A surface that mixes nonpolar and charged groups poses a chemical problem: a binder must bury the former without leaving the latter stripped of water and unpartnered. The target here was an ACT domain-containing protein, and the binder a 63-residue minibinder. Nothing was measured, and all structures and effects on binding were predicted by a model.

Target sequence: MQEFNVSLADKPGELAEVASAVGENGINILGCVGMGRSSASVTMVTDDEEATAKVLKDMGRDFEANELLLTTLSNEPGALAKMATKLSDAGINIISFYIMKMEMDAADVALTTDNPEKTKEILGI

Starting binder: SSLFSNSNFFFVMRADNFKDQEQLVDFLDEFDEVMDEASEADDPEEMIEEAQEFADDYLERLS

This is the structural model for those sequences.
Amino acid sequence: MQEFNVSLADKPGELAEVASAVGENGINILGCVGMGRSSASVTMVTDDEEATAKVLKDMGRDFEANELLLTTLSNEPGALAKMATKLSDAGINIISFYIMKMEMDAADVALTTDNPEKTKEILGI
Amino acid sequence: SSLFSNSNFFFVMRADNFKDQEQLVDFLDEFDEVMDEASEADDPEEMIEEAQEFADDYLERLS
């Protein structure tokens, strides 16, 4: 599974334009987030990664694709920070982080890092 | 503000919102406390809203 981070121009309607192009090509968007924190990009996850890349290339958009890693964390205090510290101590940078599902005693999370193979090894996934 | 257009992802954070990984880890430590308190409310949508509001406020204080 891949995360697509797509660069947007500094003008209104850019996120909607990208998401619409992907959806109009029959691709299901499983998750789509604008980088509202001050970055000009959209992050999306789809059910057809090859088709998504083709649509983005056809639009002339710059994008990065990163392997998306899935794991489940207990809802014990500090579970997220503990995971982040383990990765940081191993010299791994977290690129992005997602909460996919939240339960009373566990959370399904997704992340991308600069070393997905080592991340899988450390997290046991 | 992160725009979540599909139900599979509730909360998104990117590392480029922080100056380094240490600052990201510090954020996640405080975020864990917010999520722990929110889980006691028995309302997943309220948990997500509180998490997003906390993240927005936190990043605003850093700027």

## Mutant 1

R14F/L28K changed the binder's strand and first helix. The starting design, the initial running best, had no reliable placement on the target, so neither old residue had assignable contacts. According to the prediction, the mutant bound worse. It too lacked a dependable pose, leaving the cause unclear.

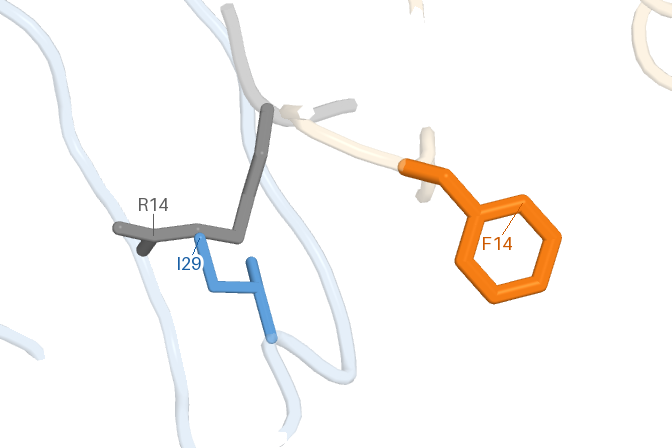
R14F near target I29, with the old binder overlaid on the new pose, the old side chain gray, the new orange and target residues blue. Dashes in these pictures mark polar contacts in a single prediction; some don't hold up in repeat predictions, and the text doesn't count them.

## Mutant 2

R14V alone replaced that long, charged strand residue with a short, branched one. Set against the running best, its modelled binding was inferior. Placement remained uncertain, although both losses were compatible with a preference for a polar side chain here.

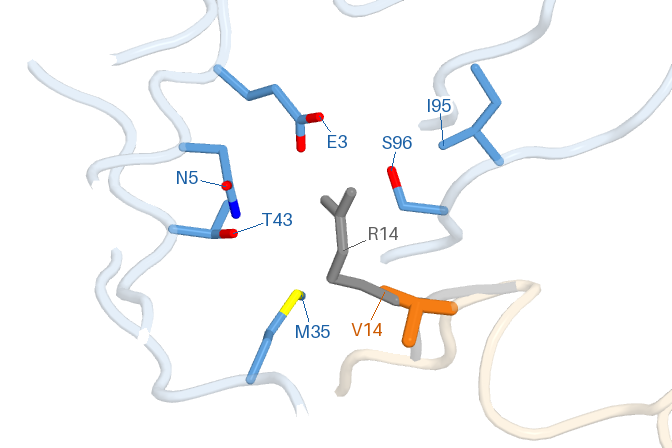
R14V with target E3, N5, M35 and S96.

## Mutant 3

R14K/N17L kept the strand's charge and made a loop residue nonpolar, again at positions without known partners. Put simply, the binder was predicted to stick about as before. No trustworthy pose emerged, but lysine seemed an acceptable substitute for arginine.

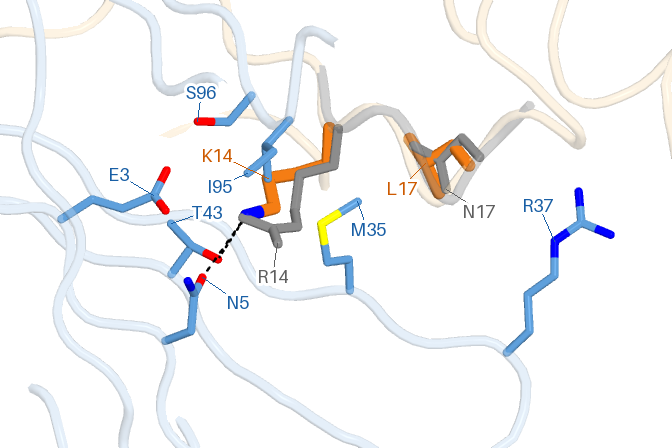
R14K/N17L with target E3, N5, M35 and R37.

## Mutant 4

M13V shortened a strand residue whose contacts were still undefined. The computed interaction was essentially unaffected. With neither design reliably placed, this said little about the position.

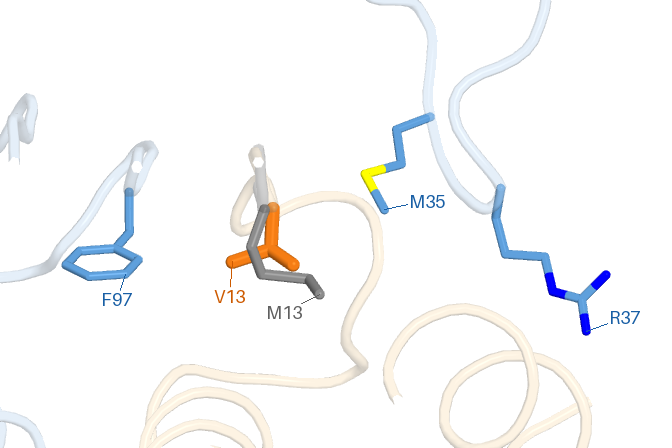
M13V with target M35, R37 and F97.

## Mutant 5

D36R reversed a charge in the first helix, where the aspartate had no assignable partner. The swap was predicted to enhance affinity and became the running best. A credible pose appeared, with binder R36 against target P77. Arginine's long chain can cover a proline ring, and its charge may have suited nearby target E76, although no salt bridge was seen.

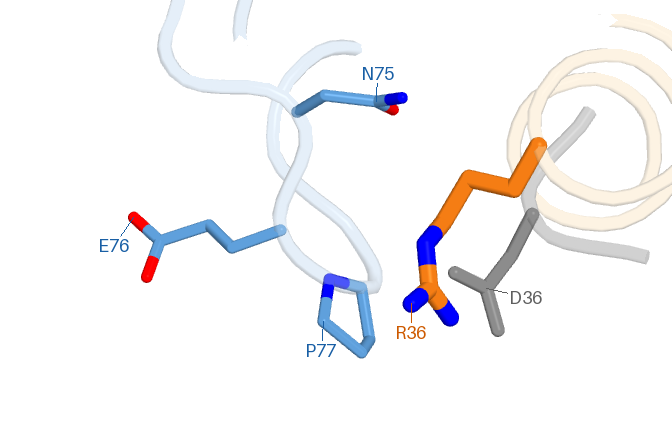
D36R with target N75, E76 and P77.

## Mutant 6

S7D/F31W changed a loop serine with no lasting contact and a helix phenylalanine nestled against target L80, F97 and I99. Modelled binding was severely impaired, and the pose became unreliable. Tryptophan may have been too large for that nonpolar patch, but the added charge could not be excluded.

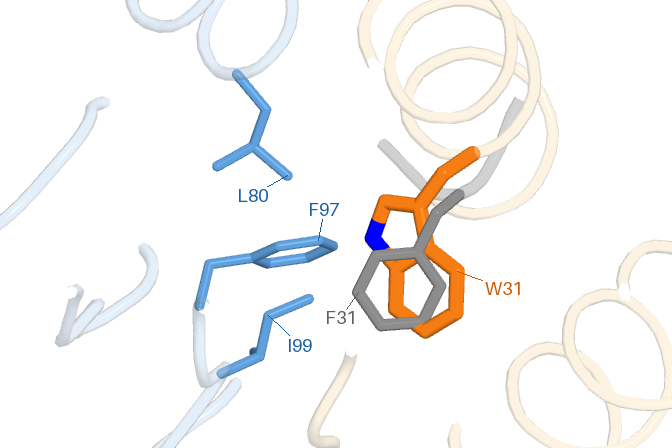
F31W with target L80, F97 and I99.

## Mutant 7

M13V/E33G altered binder M13, which now lay against target F97 and shared a backbone hydrogen bond with it, and helix residue E33, which had no steady partner. According to the prediction, the mutant bound worse. Its placement was uncertain; lost methionine packing or a helix loosened by glycine could have been responsible.

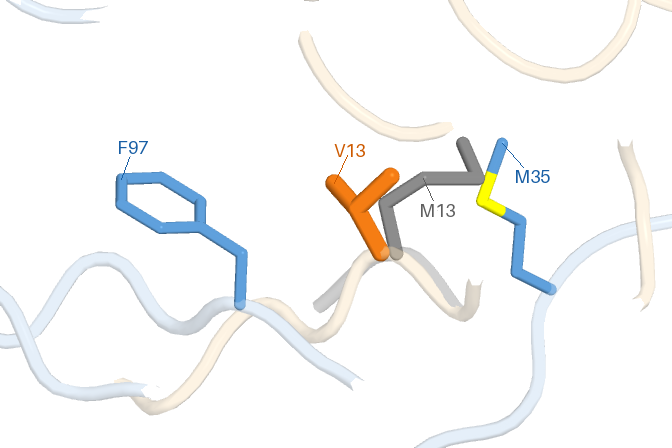
M13V with target M35 and F97.

## Mutant 8

L3F enlarged a binder loop residue that touched target V33. Its computed binding was practically indistinguishable from the running best's. The phenylalanine found no stable partner, suggesting that the original contact contributed little.

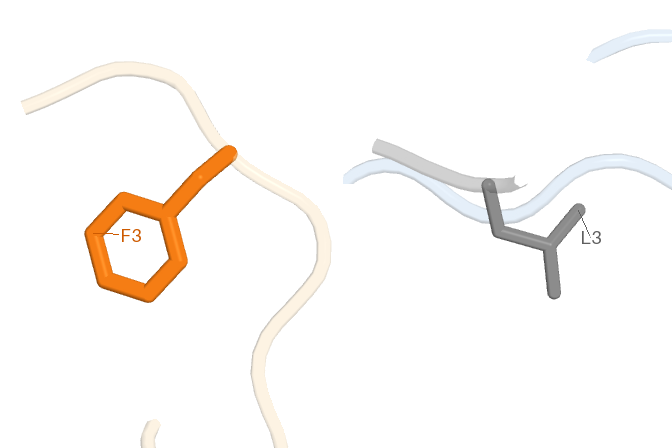
L3F, with the old binder overlaid on the new pose and no target residue near enough to draw.

## Mutant 9

M13V was made alone, replacing the methionine that rested on target F97. The binder was predicted to stick less tightly. Valine kept the backbone hydrogen bond but lost the side-chain contact, probably through its shorter reach. Binder R14 gained target S96, while binder N17 left target R37.

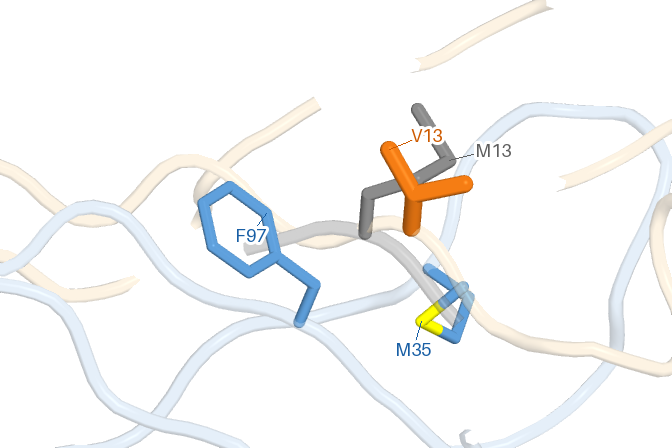
M13V beside target M35 and F97.

## Mutant 10

A15L/M47D changed a binder loop alanine that touched target I95 and bonded to its backbone, and a second-helix methionine lying against target M102. The predicted interaction suffered, and no convincing pose remained. Crowding beside the backbone bond and a charge in a nonpolar contact were both plausible causes.

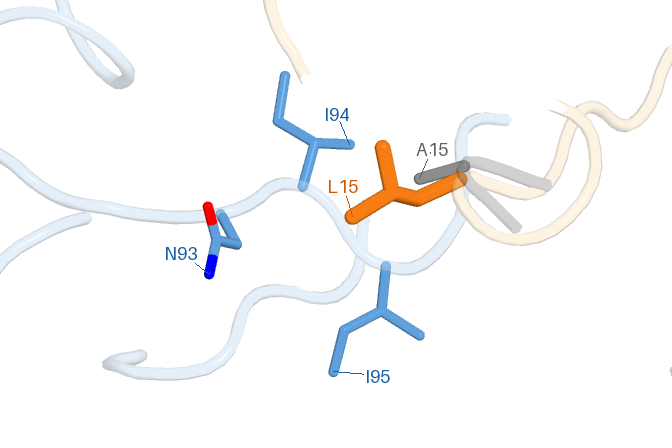
A15L with target N93, I94 and I95.

## Mutant 11

D32S replaced a helix aspartate that hydrogen-bonded to the backbone of target G78, A79 and L80. It was predicted to roughly preserve affinity and was not retained. Serine kept the bond to G78 and contact with L80, so a small hydroxyl-bearing residue apparently sufficed.

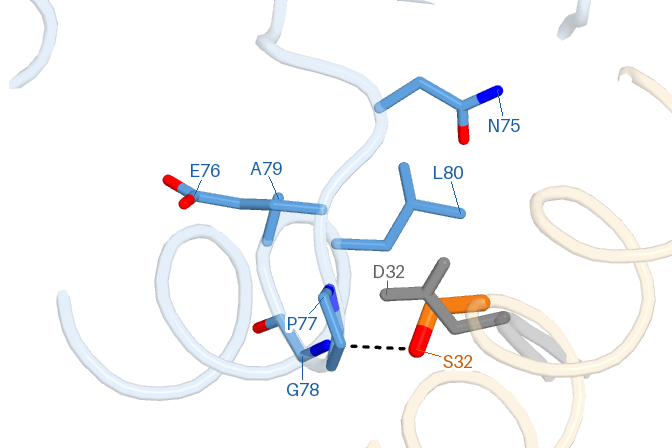
D32S with target P77, G78, A79 and L80.

## Mutant 12

V25I lengthened a first-helix residue touching target A84. Computed binding improved, and the mutant became the running best. Isoleucine met the same alanine, while binder S39 lost contact with target M102. The extra carbon may have filled space against the target helix, though the contacts alone did not explain the gain.

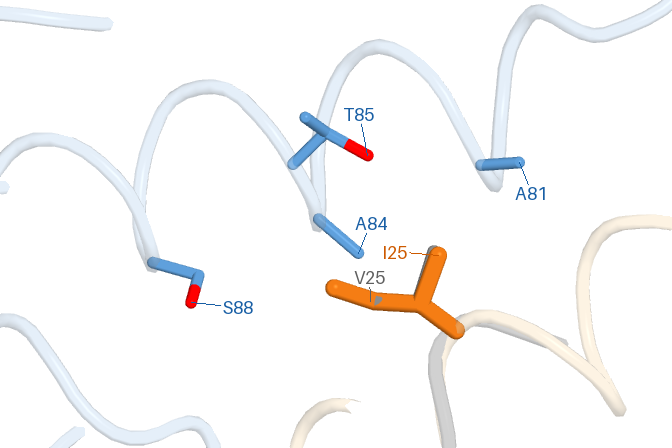
V25I with target A81, A84, T85 and S88.

## Mutant 13

M13V again replaced the methionine against target F97, now alongside I25. According to the prediction, it bound worse than the running best. The backbone bond survived and binder V12 gained target M35, but binder V13, F11 and F27 no longer lay against F97, and binder L28 left target A81. Methionine seemed to support a whole nonpolar cluster.

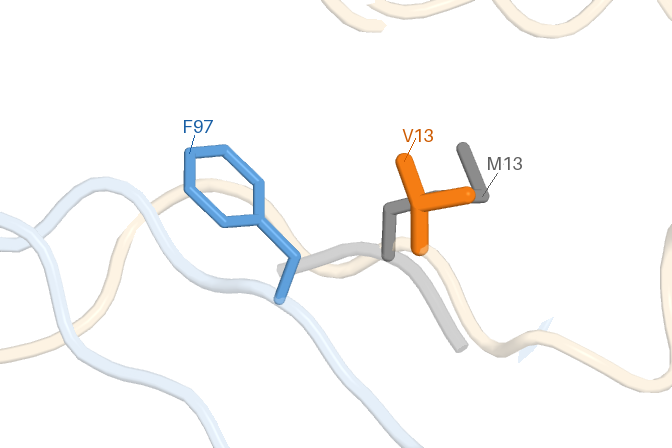
M13V with target F97.

## Mutant 14

F10L/A51L changed a strand phenylalanine, which bonded to the backbone of target I99 and lay along I99 through M102, and a second-helix alanine without steady contact. Against the running best, modelled binding was superior, and both swaps were carried forward. Binder L10 kept the old contacts, and L51 reached target M102. Better burial of that methionine was a likely reason, although neither swap was tested alone.

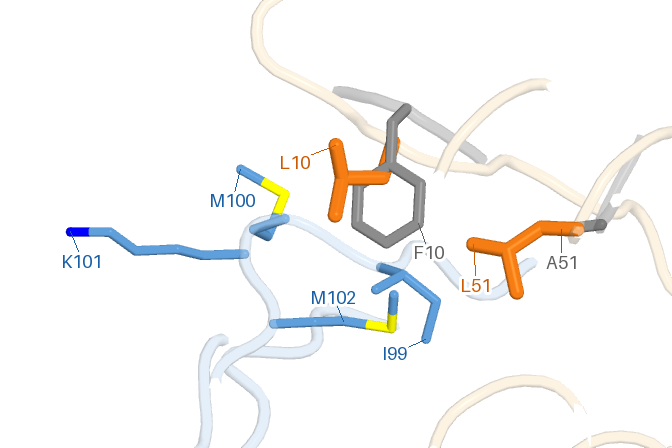
F10L/A51L with target I99, M100, K101 and M102.

## Mutant 15

F9V/D32S replaced a loop phenylalanine touching target G31, V45, Y98 and M100, and the aspartate bonded to the target backbone from G78 to A81. The binder was predicted to stick more tightly and became the running best. Binder V9 met target V33 and M100, while binder F4 took over G31, V45 and Y98. Binder S32 touched target P77 and bonded to G78. The earlier neutrality of D32S hinted that loop repacking mattered more, but F9V was never isolated.

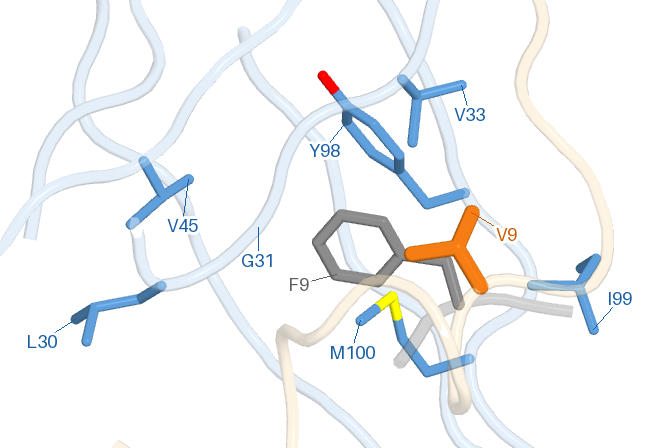
F9V with target G31, V33, V45, Y98 and M100.

## Mutant 16

M13V was introduced into this design, where the methionine still touched and bonded to target F97. The modelled interaction suffered. Valine kept both contacts, and binder R14 gained a salt bridge to target E3, but binder F11 and F27 lost F97 and binder Q21 lost target I94. The cost apparently lay in the surrounding packing.

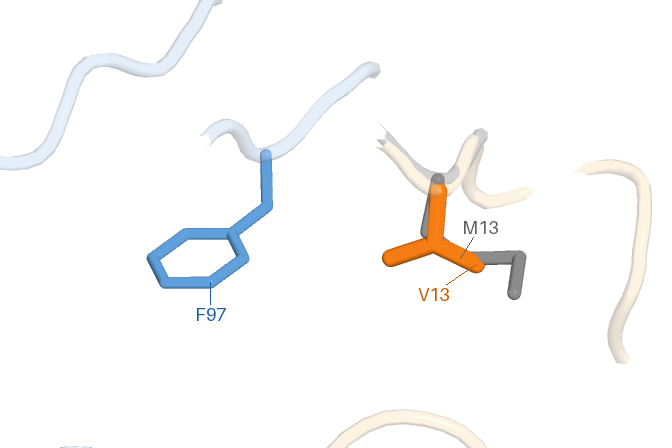
M13V next to target F97.

## Mutant 17

L3F/N8E changed two binder loop residues, the leucine now touching target L70 and the asparagine grazing I99, M100 and K101. The pair was predicted to leave affinity much the same and was set aside. Binder F3 moved to target L30, and E8 only brushed M100, consistent with both positions being peripheral.

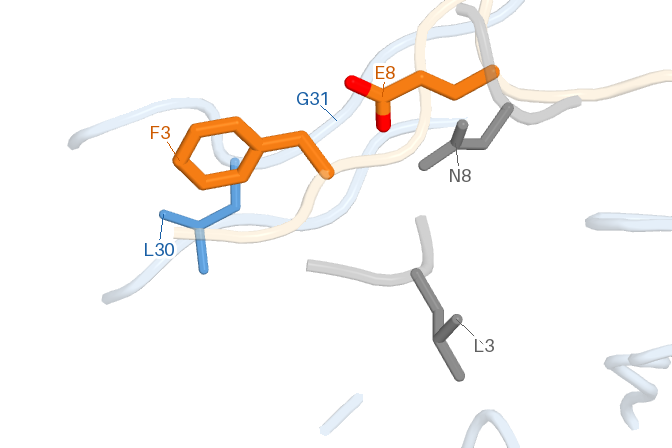
L3F/N8E near target L30 and G31, with the old binder overlaid on the new pose.

## Mutant 18

M13V/D16E combined the swap at target F97 with lengthening of a loop aspartate that had no steady partner. Predicted binding was impaired. Binder V13 retained its F97 contacts, E16 skimmed target S41 and S32 gained target L80. However, binder F4, F11 and Q21 lost target Y98, F97 and I94, respectively, resembling the disruption from M13V alone.

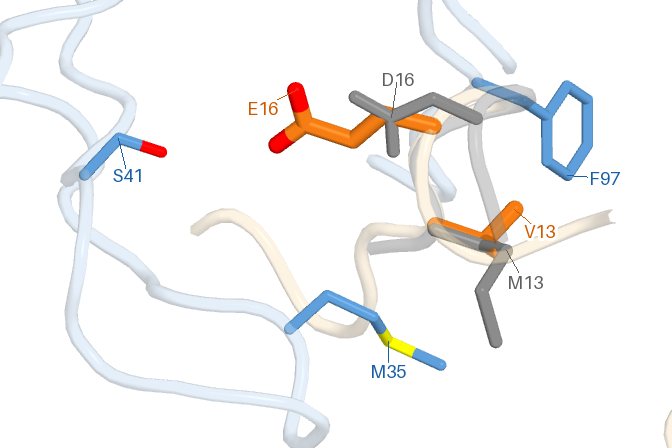
M13V/D16E with target M35, S41 and F97.

## What the predictions favored

The best design overall was mutant 15, carrying F9V/F10L/V25I/D32S/D36R/A51L. It had a confidently modelled interface and was predicted to bind far better than the start.

Final binder: SSLFSNSNVLFVMRADNFKDQEQLIDFLDEFSEVMREASEADDPEEMIEELQEFADDYLERLS

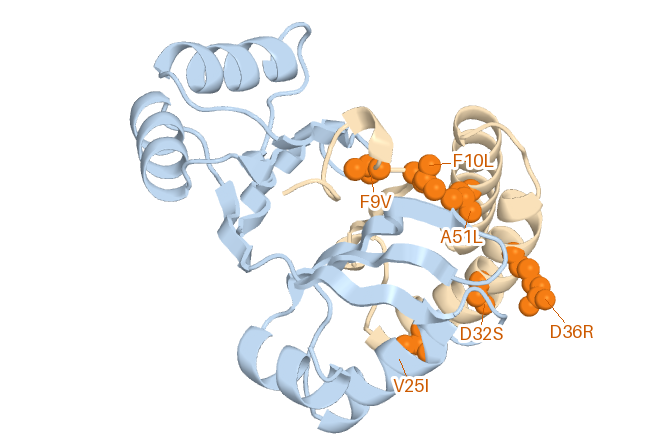
The final complex, with the target pale blue, the binder pale orange and side chains differing from the start as orange spheres.

The predictions favored a binder strand whose residues 10 to 15 paired with the backbone of target I95, F97 and I99. Nonpolar side chains surrounded it: binder F11, M13, L24, F27, L28 and F31 covered the patch formed by target L80, F97 and I99, and binder L10, M35, M47 and L51 enclosed target M102. Binder I25 suited target A81 and A84, while a small V9 accompanied an aromatic F4 against target V45 and Y98.

At the margins, the model preferred arginine at binder position 36 beside target P77, and accepted aspartate or serine at 32 for bonding to the target's backbone. Binder R14 ended in a salt bridge with target E64, and positions 3 and 8 appeared tolerant.

The clearest swap to avoid was M13V, predicted to weaken binding whenever the running best had a reliable pose. Nonpolar residues at binder position 14 were disfavored on less certain structures. F31W, A15L, M47D, E33G, L28K and S7D also warranted caution, although each lost only as part of a pair.